# Side-chain substitutions in a minibinder against a ParB/Sulfiredoxin domain protein

An arginine projecting from a helix was the most distinctive residue of the binding site, offering both a positive charge and a long stem to pack against. It belonged to a ParB/Sulfiredoxin domain-containing protein from Pseudomonadota, of which the sequence below may be one domain. All structures and binding outcomes described here were predicted by computer, not measured.

Target sequence: MGDVAISNYNIVTLPVAQLRPSEEIELERAQMLAQVIAEEGRWTQPILVECSQSVIMDGHHRHFCATTLNLSFVPCVVLSYDDPNLDVTYWRDSTPVDVEQIIKAGLSGDLMKSKTTRHRLHVQLPSCSVDLNELK

Starting 72-residue minibinder: DLEEIFNEIIKKLSEKFPNLKFSETLKKALKKYFEYLVKKIKKEGKIPYGSPKFFKYILKELIEFLEEYYGN

In silico complex, binder last:
Amino acid sequence: MGDVAISNYNIVTLPVAQLRPSEEIELERAQMLAQVIAEEGRWTQPILVECSQSVIMDGHHRHFCATTLNLSFVPCVVLSYDDPNLDVTYWRDSTPVDVEQIIKAGLSGDLMKSKTTRHRLHVQLPSCSVDLNELK
Amino acid sequence: DLEEIFNEIIKKLSEKFPNLKFSETLKKALKKYFEYLVKKIKKEGKIPYGSPKFFKYILKELIEFLEEYYGN
Repeated sequence: MGDVAISNYNIVTLPVAQLRPSEEIELERAQMLAQVIAEEGRWTQPILVECSQSVIMDGHHRHFCATTLNLSFVPCVVLSYDDPNLDVTYWRDSTPVDVEQIIKAGLSGDLMKSKTTRHRLHVQLPSCSVDLNELK
Repeated sequence: DLEEIFNEIIKKLSEKFPNLKFSETLKKALKKYFEYLVKKIKKEGKIPYGSPKFFKYILKELIEFLEEYYGN
């Protein structure tokens, strides 16, 4: 156990196709990230996904990587926007985000610009070490 | 000289991520992304080459890349 705080966040493996992006990605960054992940051969940082519609909270570039690497599954942590440890702000001014805007983007596919929303948890998330072959 | 700039950036990244092993694969990816960012800055023309803002921008982008790959 790390610090005294008890983490109730579990890593679950979800179909890549189930996840709905809410923001655009920067292609070159995503491509370089995919190359490093492929060479490492392991997935370590779970994607944060909201519980109702599987809209991606954090990890849009990693979701692109999963698609590029032809993975069928990806490690995720599923959260509610009601989670008291979750702080969601606009990058531009650090004001609270309208969660409905995020959900609407994910459902419609009318993506927000990259780096529009910032999802931060005030506790440490679990990491993993999953062989990419297990995610195919 | 871009090589000197990149070497200084790697030094600062190593200080920021002391437990991260900078493999040859990782350094190659960081160098390619660094070169892309330099080309982007030159194309956009908003950040003077070699300025303090130039270094801050590139370092910030590479820190965020490493956070996506490695975590904190």

That arginine, target Arg29, lay near a nonpolar patch formed by Met32, Leu33, Val36 and Ile37. Around it, the target presented acidic Glu26, Glu28, Glu39 and Glu40 and basic Arg62 and Lys115. The binder met this surface with its second and third helices. In each round, a script made substitutions in the baseline, the best binder up to that point.

## 1. Tyr36Arg

Binder Tyr36, in helix 2, rested against target Glu28. With arginine in its place, the design underperformed the baseline in silico by a wide margin. Arg36 lay against target Met32 instead of pairing with the glutamate, and salt bridges to target Glu26 and Arg29 disappeared. The ring may have helped hold neighbouring contacts in register.

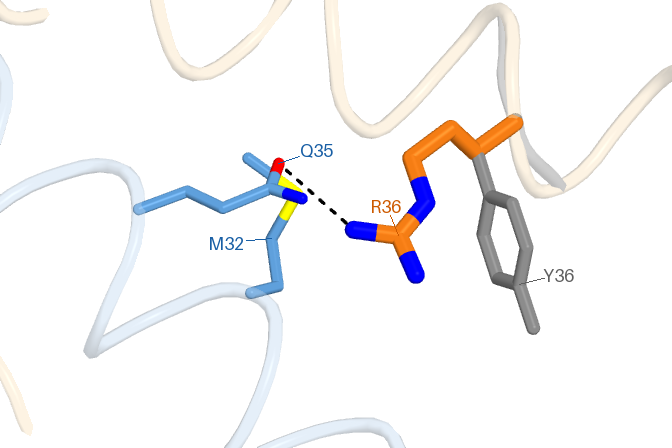
Tyr36Arg, with the old binder laid onto the new pose, showing the old side chain in gray, the new one in orange and target Met32 and Gln35 in blue. In every panel, a dashed line is a polar contact in that particular model; some don't hold up in repeat predictions, and the text doesn't count them.

## 2. Glu64Thr

In helix 3, binder Glu64 formed salt bridges with target Arg29 and Lys115, plus a backbone hydrogen bond with Arg29. The variant roughly matched the baseline in silico and was not kept. Thr64 touched Arg29 and hydrogen-bonded to Lys115, suggesting that a neutral polar residue could serve the same partners.

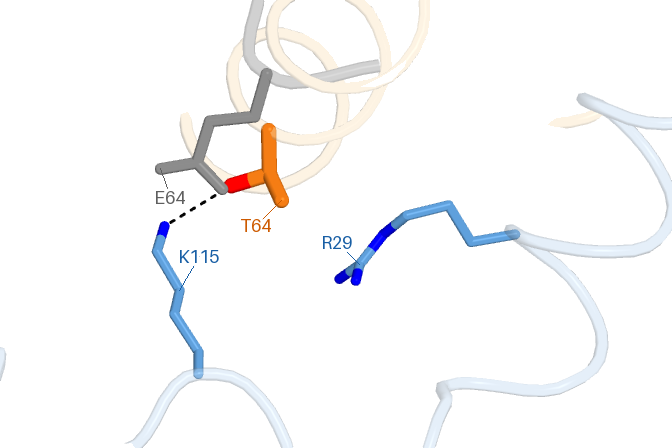
Glu64Thr beside target Arg29 and Lys115.

## 3. Glu68Arg

Binder Glu68, in helix 3, paired with target Arg29 and Arg62 and touched Leu33. The charge-reversed variant greatly underperformed in silico. It could not be placed reliably on the target, plausibly because the added positive charge was repelled by those arginines.

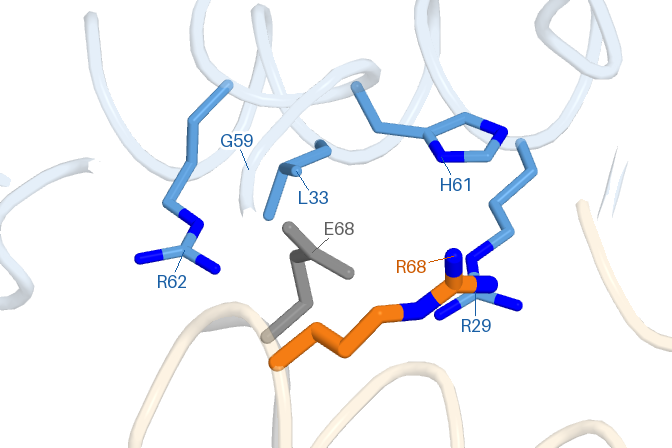
Glu68Arg laid onto the earlier design's pose, with target Arg29, Leu33, His61 and Arg62.

## 4. Tyr33Gln

Binder Tyr33, in helix 2, hydrogen-bonded to target Glu26 and lay against Arg29. Glutamine underperformed it heavily in silico. Gln33 touched only target Met32, and the salt bridge between binder Lys40 and target Glu26 was lost. A flexible amide apparently could not replace the ring's broad surface.

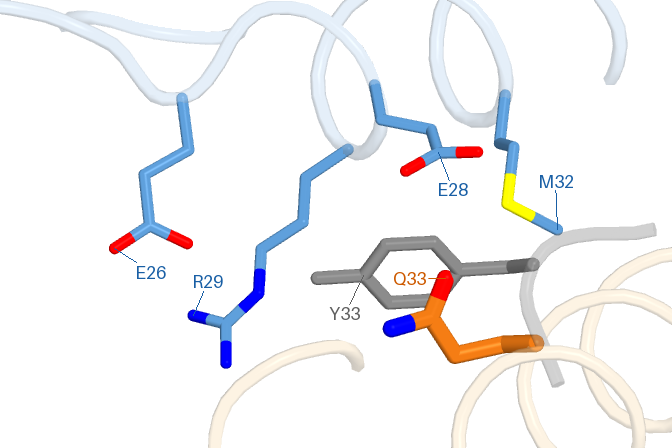
Tyr33Gln among target Glu26, Glu28, Arg29 and Met32.

## 5. Lys60Arg + Glu68Val

Binder Lys60, in helix 3, sat near the like charge of target Lys115, while binder Glu68 bridged the target arginines. In silico, the pair underperformed by a large margin. Arg60 found no stable partner, and Val68 touched target His61. The missing salt bridges were a likely cause, although neither substitution was tested alone.

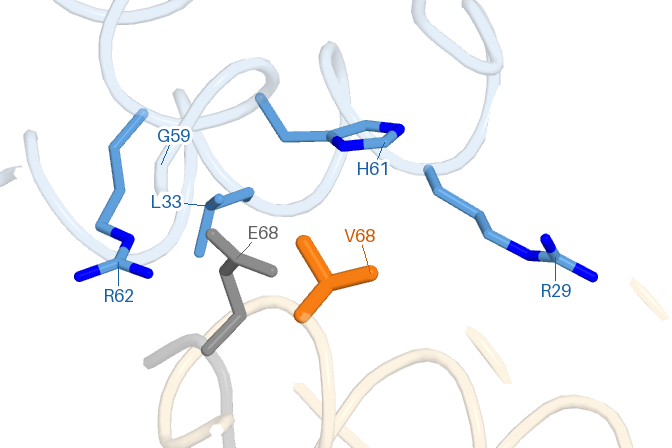
Glu68Val with target Arg29, Leu33, His61 and Arg62.

## 6. Tyr36Trp + Glu68His

This round enlarged the binder ring next to target Glu28 and removed the carboxylate facing target Arg29 and Arg62. The design underperformed severely in silico. No dependable binding pose emerged, so contacts could not show how much each substitution cost.

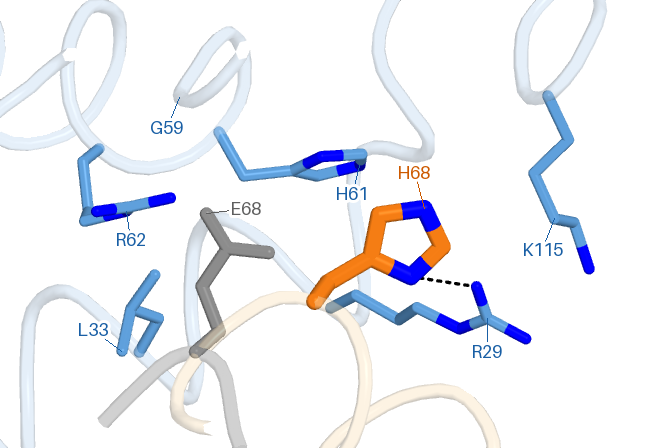
Glu68His with target Arg29, Leu33, Arg62 and Lys115.

## 7. Tyr69Val + Tyr70Phe

Near the end of helix 3, binder Tyr69 touched target Val36 and made a backbone hydrogen bond with Thr44, while binder Tyr70 made one with target Gln45. The variant outperformed the starting design in silico and became the baseline.

Those backbone bonds survived. Val69 settled against target Leu33, Val36 and Ile37, Phe70 covered target Val36 and Glu40, and binder Phe65 also reached Val36. Fuller burial of the nonpolar patch probably outweighed the loss of the salt bridge between binder Glu64 and target Arg29, but this round alone could not credit either substitution.

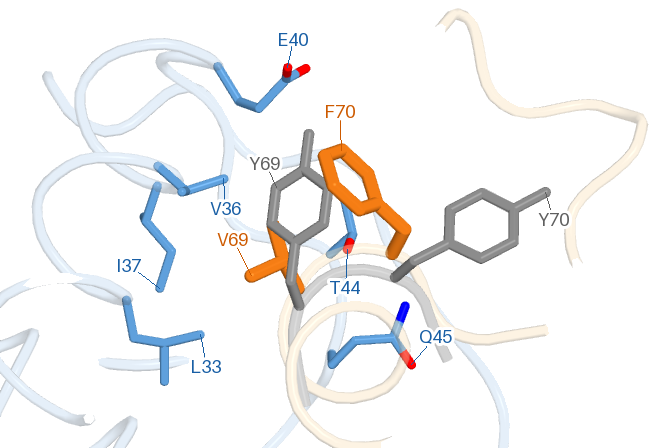
Tyr69Val + Tyr70Phe with target Leu33, Val36, Ile37, Glu40, Thr44 and Gln45.

## 8. Lys32Asn + Phe70Asn

Binder Lys32, in helix 2, only grazed target Met32, whereas binder Phe70 lay on target Val36 and Glu40. The asparagine pair strongly underperformed the new baseline in silico. Asn32 packed against Met32, but Asn70 kept only the backbone bond to target Gln45, and binder Phe65 and Val69 lost nonpolar contacts. Removing the ring may have loosened this end of the interface.

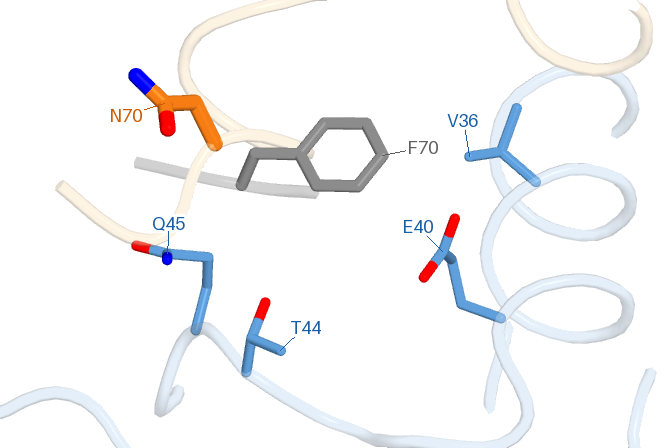
Phe70Asn near target Val36, Glu40, Thr44 and Gln45.

## 9. Glu64Asn + Phe70Tyr

Binder Glu64 now paired only with target Lys115, and binder Phe70 covered target Val36 and Glu40. Replacing both made little difference in silico, and the baseline stayed. Asn64 merely brushed target Arg29, while Tyr70 preserved the ring's packing. As in round 2, the charge at binder position 64 appeared dispensable.

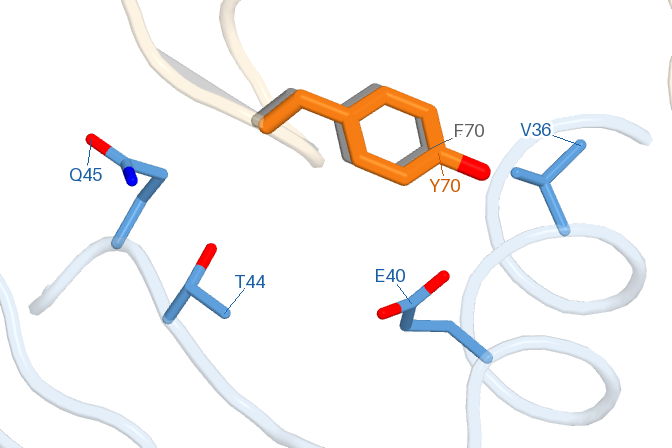
Phe70Tyr near target Val36, Glu40, Thr44 and Gln45.

## 10. Phe65Met

From helix 3, binder Phe65 contacted target Met32, Leu33 and Val36. Methionine underperformed it in silico. Met65 reached the same residues, but binder Glu61 and Glu64 lost their salt bridges to target Lys115. A rigid ring perhaps filled the space and positioned the helix better than a flexible chain.

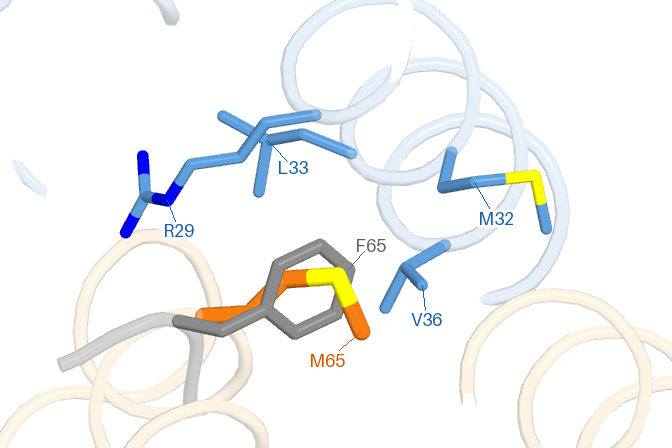
Phe65Met against target Arg29, Met32, Leu33 and Val36.

## 11. Phe65Met + Phe70His

Binder Phe65 and Phe70, which both touched target Val36, were replaced together. In silico, the result underperformed the baseline. Met65 contacted target Arg29, Met32 and Leu33, and His70 only skimmed target Glu40, Thr44 and Gln45. New contacts elsewhere, including a hydrogen bond from binder Ser23 to target Glu39, seemingly failed to offset the reduced cover of Val36.

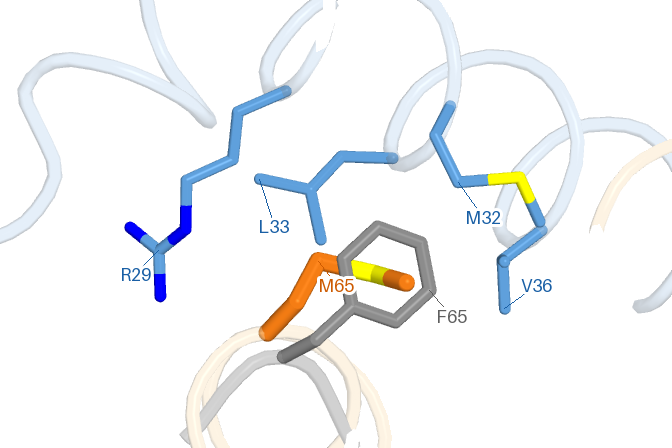
Phe65Met with target Arg29, Met32, Leu33 and Val36.

## 12. Glu68Lys + Val69Ile

Binder Glu68 engaged target Arg29 and Arg62, and its neighbour Val69 fitted against target Leu33, Val36 and Ile37. This combination underperformed markedly in silico. The binder shifted, leaving Lys68 with only marginal contacts and Ile69 against Leu33 alone. Charge repulsion was a plausible cause, though the added bulk of isoleucine could have contributed.

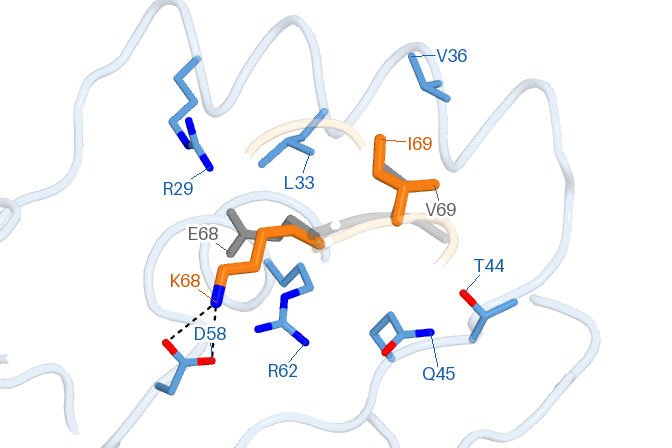
Glu68Lys + Val69Ile with target Arg29, Leu33, Val36, Asp58 and Arg62.

## 13. Phe65Leu + Glu68Lys

Binder Phe65 covered the target's nonpolar patch, next to the salt bridges of binder Glu68. Substituting both gave a design that greatly underperformed in silico. Leu65 touched target Arg29, Met32 and Leu33 but not Val36. Lys68 paired with target Asp58 yet sat close to the positive Arg62, so the new salt bridge probably came at an electrostatic cost.

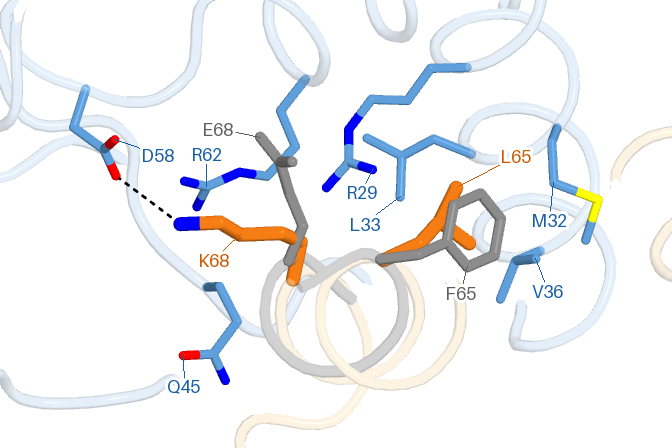
Phe65Leu + Glu68Lys with target Arg29, Met32, Leu33, Val36, Asp58 and Arg62.

## 14. Phe70Tyr

Binder Phe70, lying on target Val36 and Glu40, was returned to tyrosine. The variant ran about level with the baseline in silico and was not adopted. Tyr70 kept the packing and added a hydrogen bond to Glu40 without evident benefit. Because this design differed from the start only by Tyr69Val, the valine likely accounted for the gain in round 7.

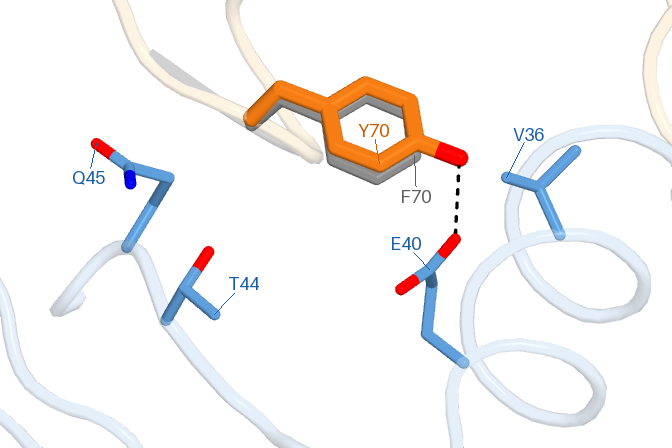
Phe70Tyr beside target Val36, Glu40, Thr44 and Gln45.

## 15. Tyr33Phe

In this baseline, binder Tyr33 leaned on target Arg29 and Met32. Removing its hydroxyl left performance in silico essentially unchanged, and tyrosine was retained. Phe33 held the same contacts, suggesting that the ring was the useful part of the side chain.

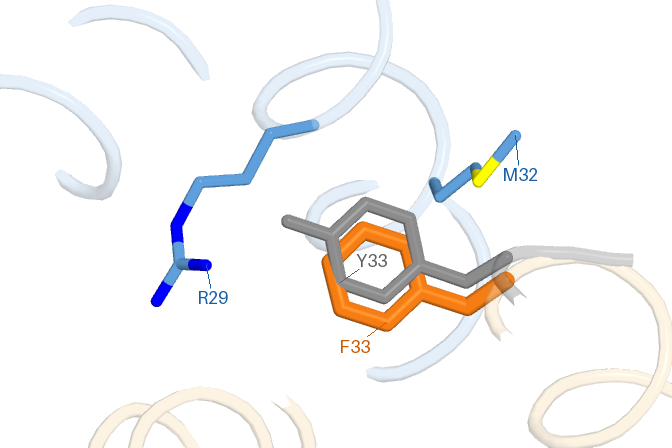
Tyr33Phe against target Arg29 and Met32.

## 16. Tyr36Ala + Glu61Lys

Binder Tyr36 contacted target Glu28, and binder Glu61, in helix 3, formed a salt bridge with target Lys115. The double substitution underperformed sharply in silico. Ala36 still touched Glu28, while Lys61 placed a like charge near Lys115. The smaller packing surface, the repulsion or both could have been responsible.

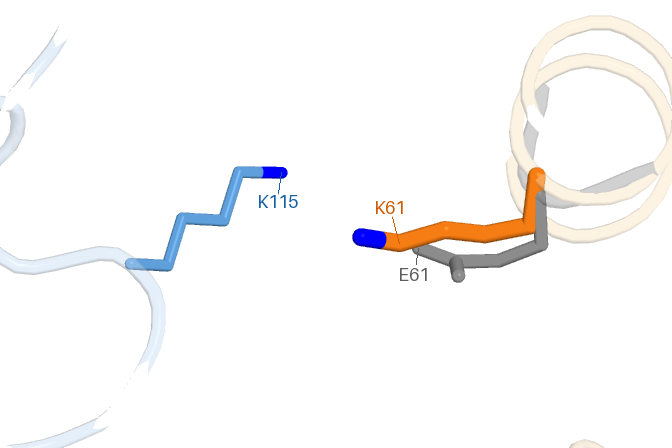
Glu61Lys near target Lys115.

## 17. Ala29Ile

Binder Ala29, in helix 2, scarcely reached target Val36. Isoleucine outperformed it in silico and was carried into the baseline. Ile29 packed against target Gln35 and Val36, so the larger branched side chain probably filled space left open at the edge of the nonpolar patch.

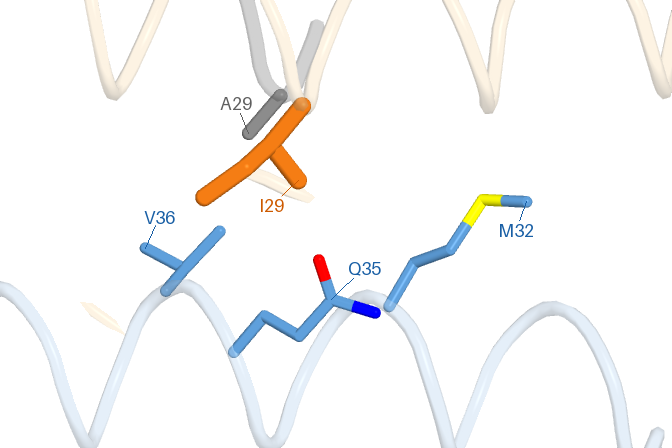
Ala29Ile with target Met32, Gln35 and Val36.

## 18. Tyr33Gln

With Ile29 in place, binder Tyr33 lay against target Arg29 and Met32 and hydrogen-bonded to the arginine. The glutamine variant underperformed this baseline in silico. As in round 4, Gln33 touched only Met32, again pointing to the value of a ring against Arg29.

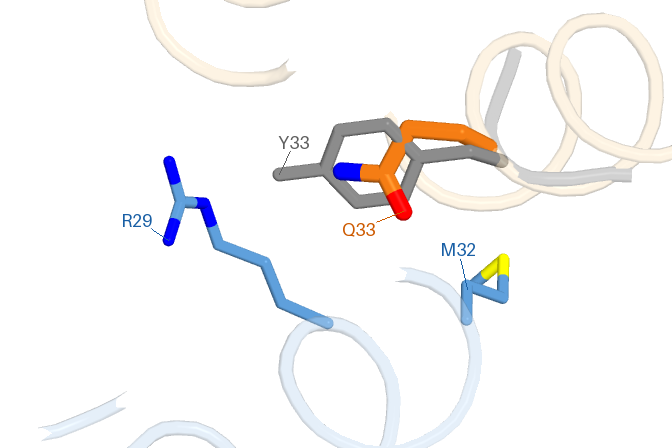
Tyr33Gln beside target Arg29 and Met32.

## 19. Tyr33Ile

The same binder tyrosine, spanning target Arg29 and Met32, was exchanged for an aliphatic residue. The design underperformed by a wide margin in silico. Ile33 retained only the Met32 contact, and binder Leu26 and Lys32 lost their packing on the target. Hydrophobicity alone appeared insufficient, since among the residues tried here only aromatic ones reached Arg29.

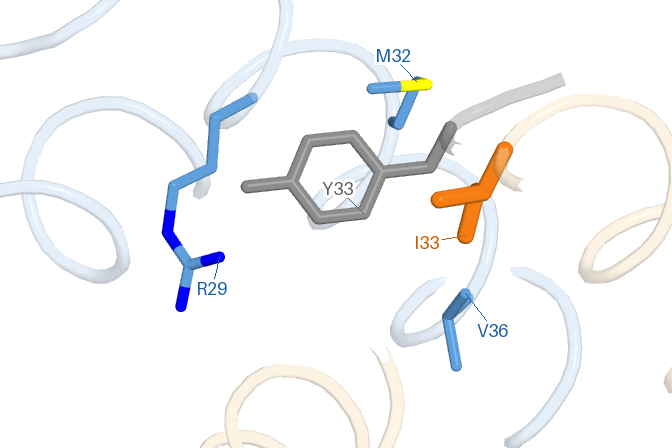
Tyr33Ile with target Arg29, Met32 and Val36.

## The resulting design

The best design came from round 17 and carried Ala29Ile + Tyr69Val + Tyr70Phe. It far outperformed the starting binder in silico, and its interface was predicted with confidence.

Final sequence: DLEEIFNEIIKKLSEKFPNLKFSETLKKILKKYFEYLVKKIKKEGKIPYGSPKFFKYILKELIEFLEEVFGN

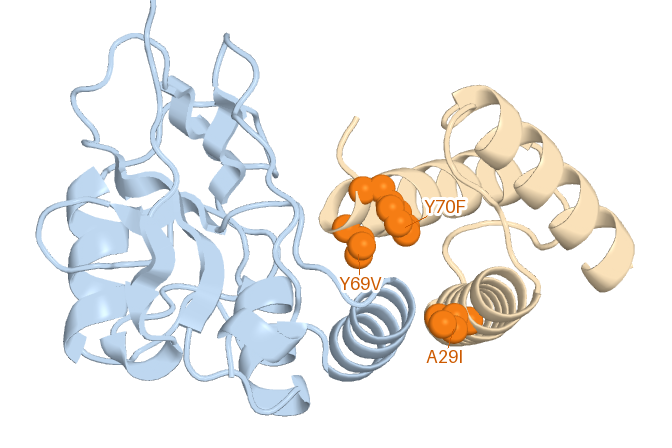
The whole final complex, with the target in pale blue, the binder in pale orange and the side chains that differ from the start as orange spheres.

## What the target wanted from a binder

The predictions favored close nonpolar packing over target Met32, Leu33, Val36 and Ile37. On the binder, this meant isoleucine at position 29, phenylalanine at 65, valine at 69 and either phenylalanine or tyrosine at 70. Fit seemed to matter more than size, since position 29 improved with a larger residue and position 69 with a smaller one.

Around that patch, they favored an aromatic ring at binder position 33 against target Arg29, and glutamate at binder position 68 to pair with target Arg29 and Arg62. Every design lacking Glu68 fared far worse, although only arginine was tested there alone. Binder Tyr36 was also best retained, as possibly was Glu61, whereas position 64 tolerated neutral polar residues.

The predictions argued against a positive charge at binder positions 36 and 68 and against nonaromatic residues at 33 and 65. Lysine at 61 and asparagine or histidine at 70 were also disfavored, with less certainty because each was seen only alongside another substitution.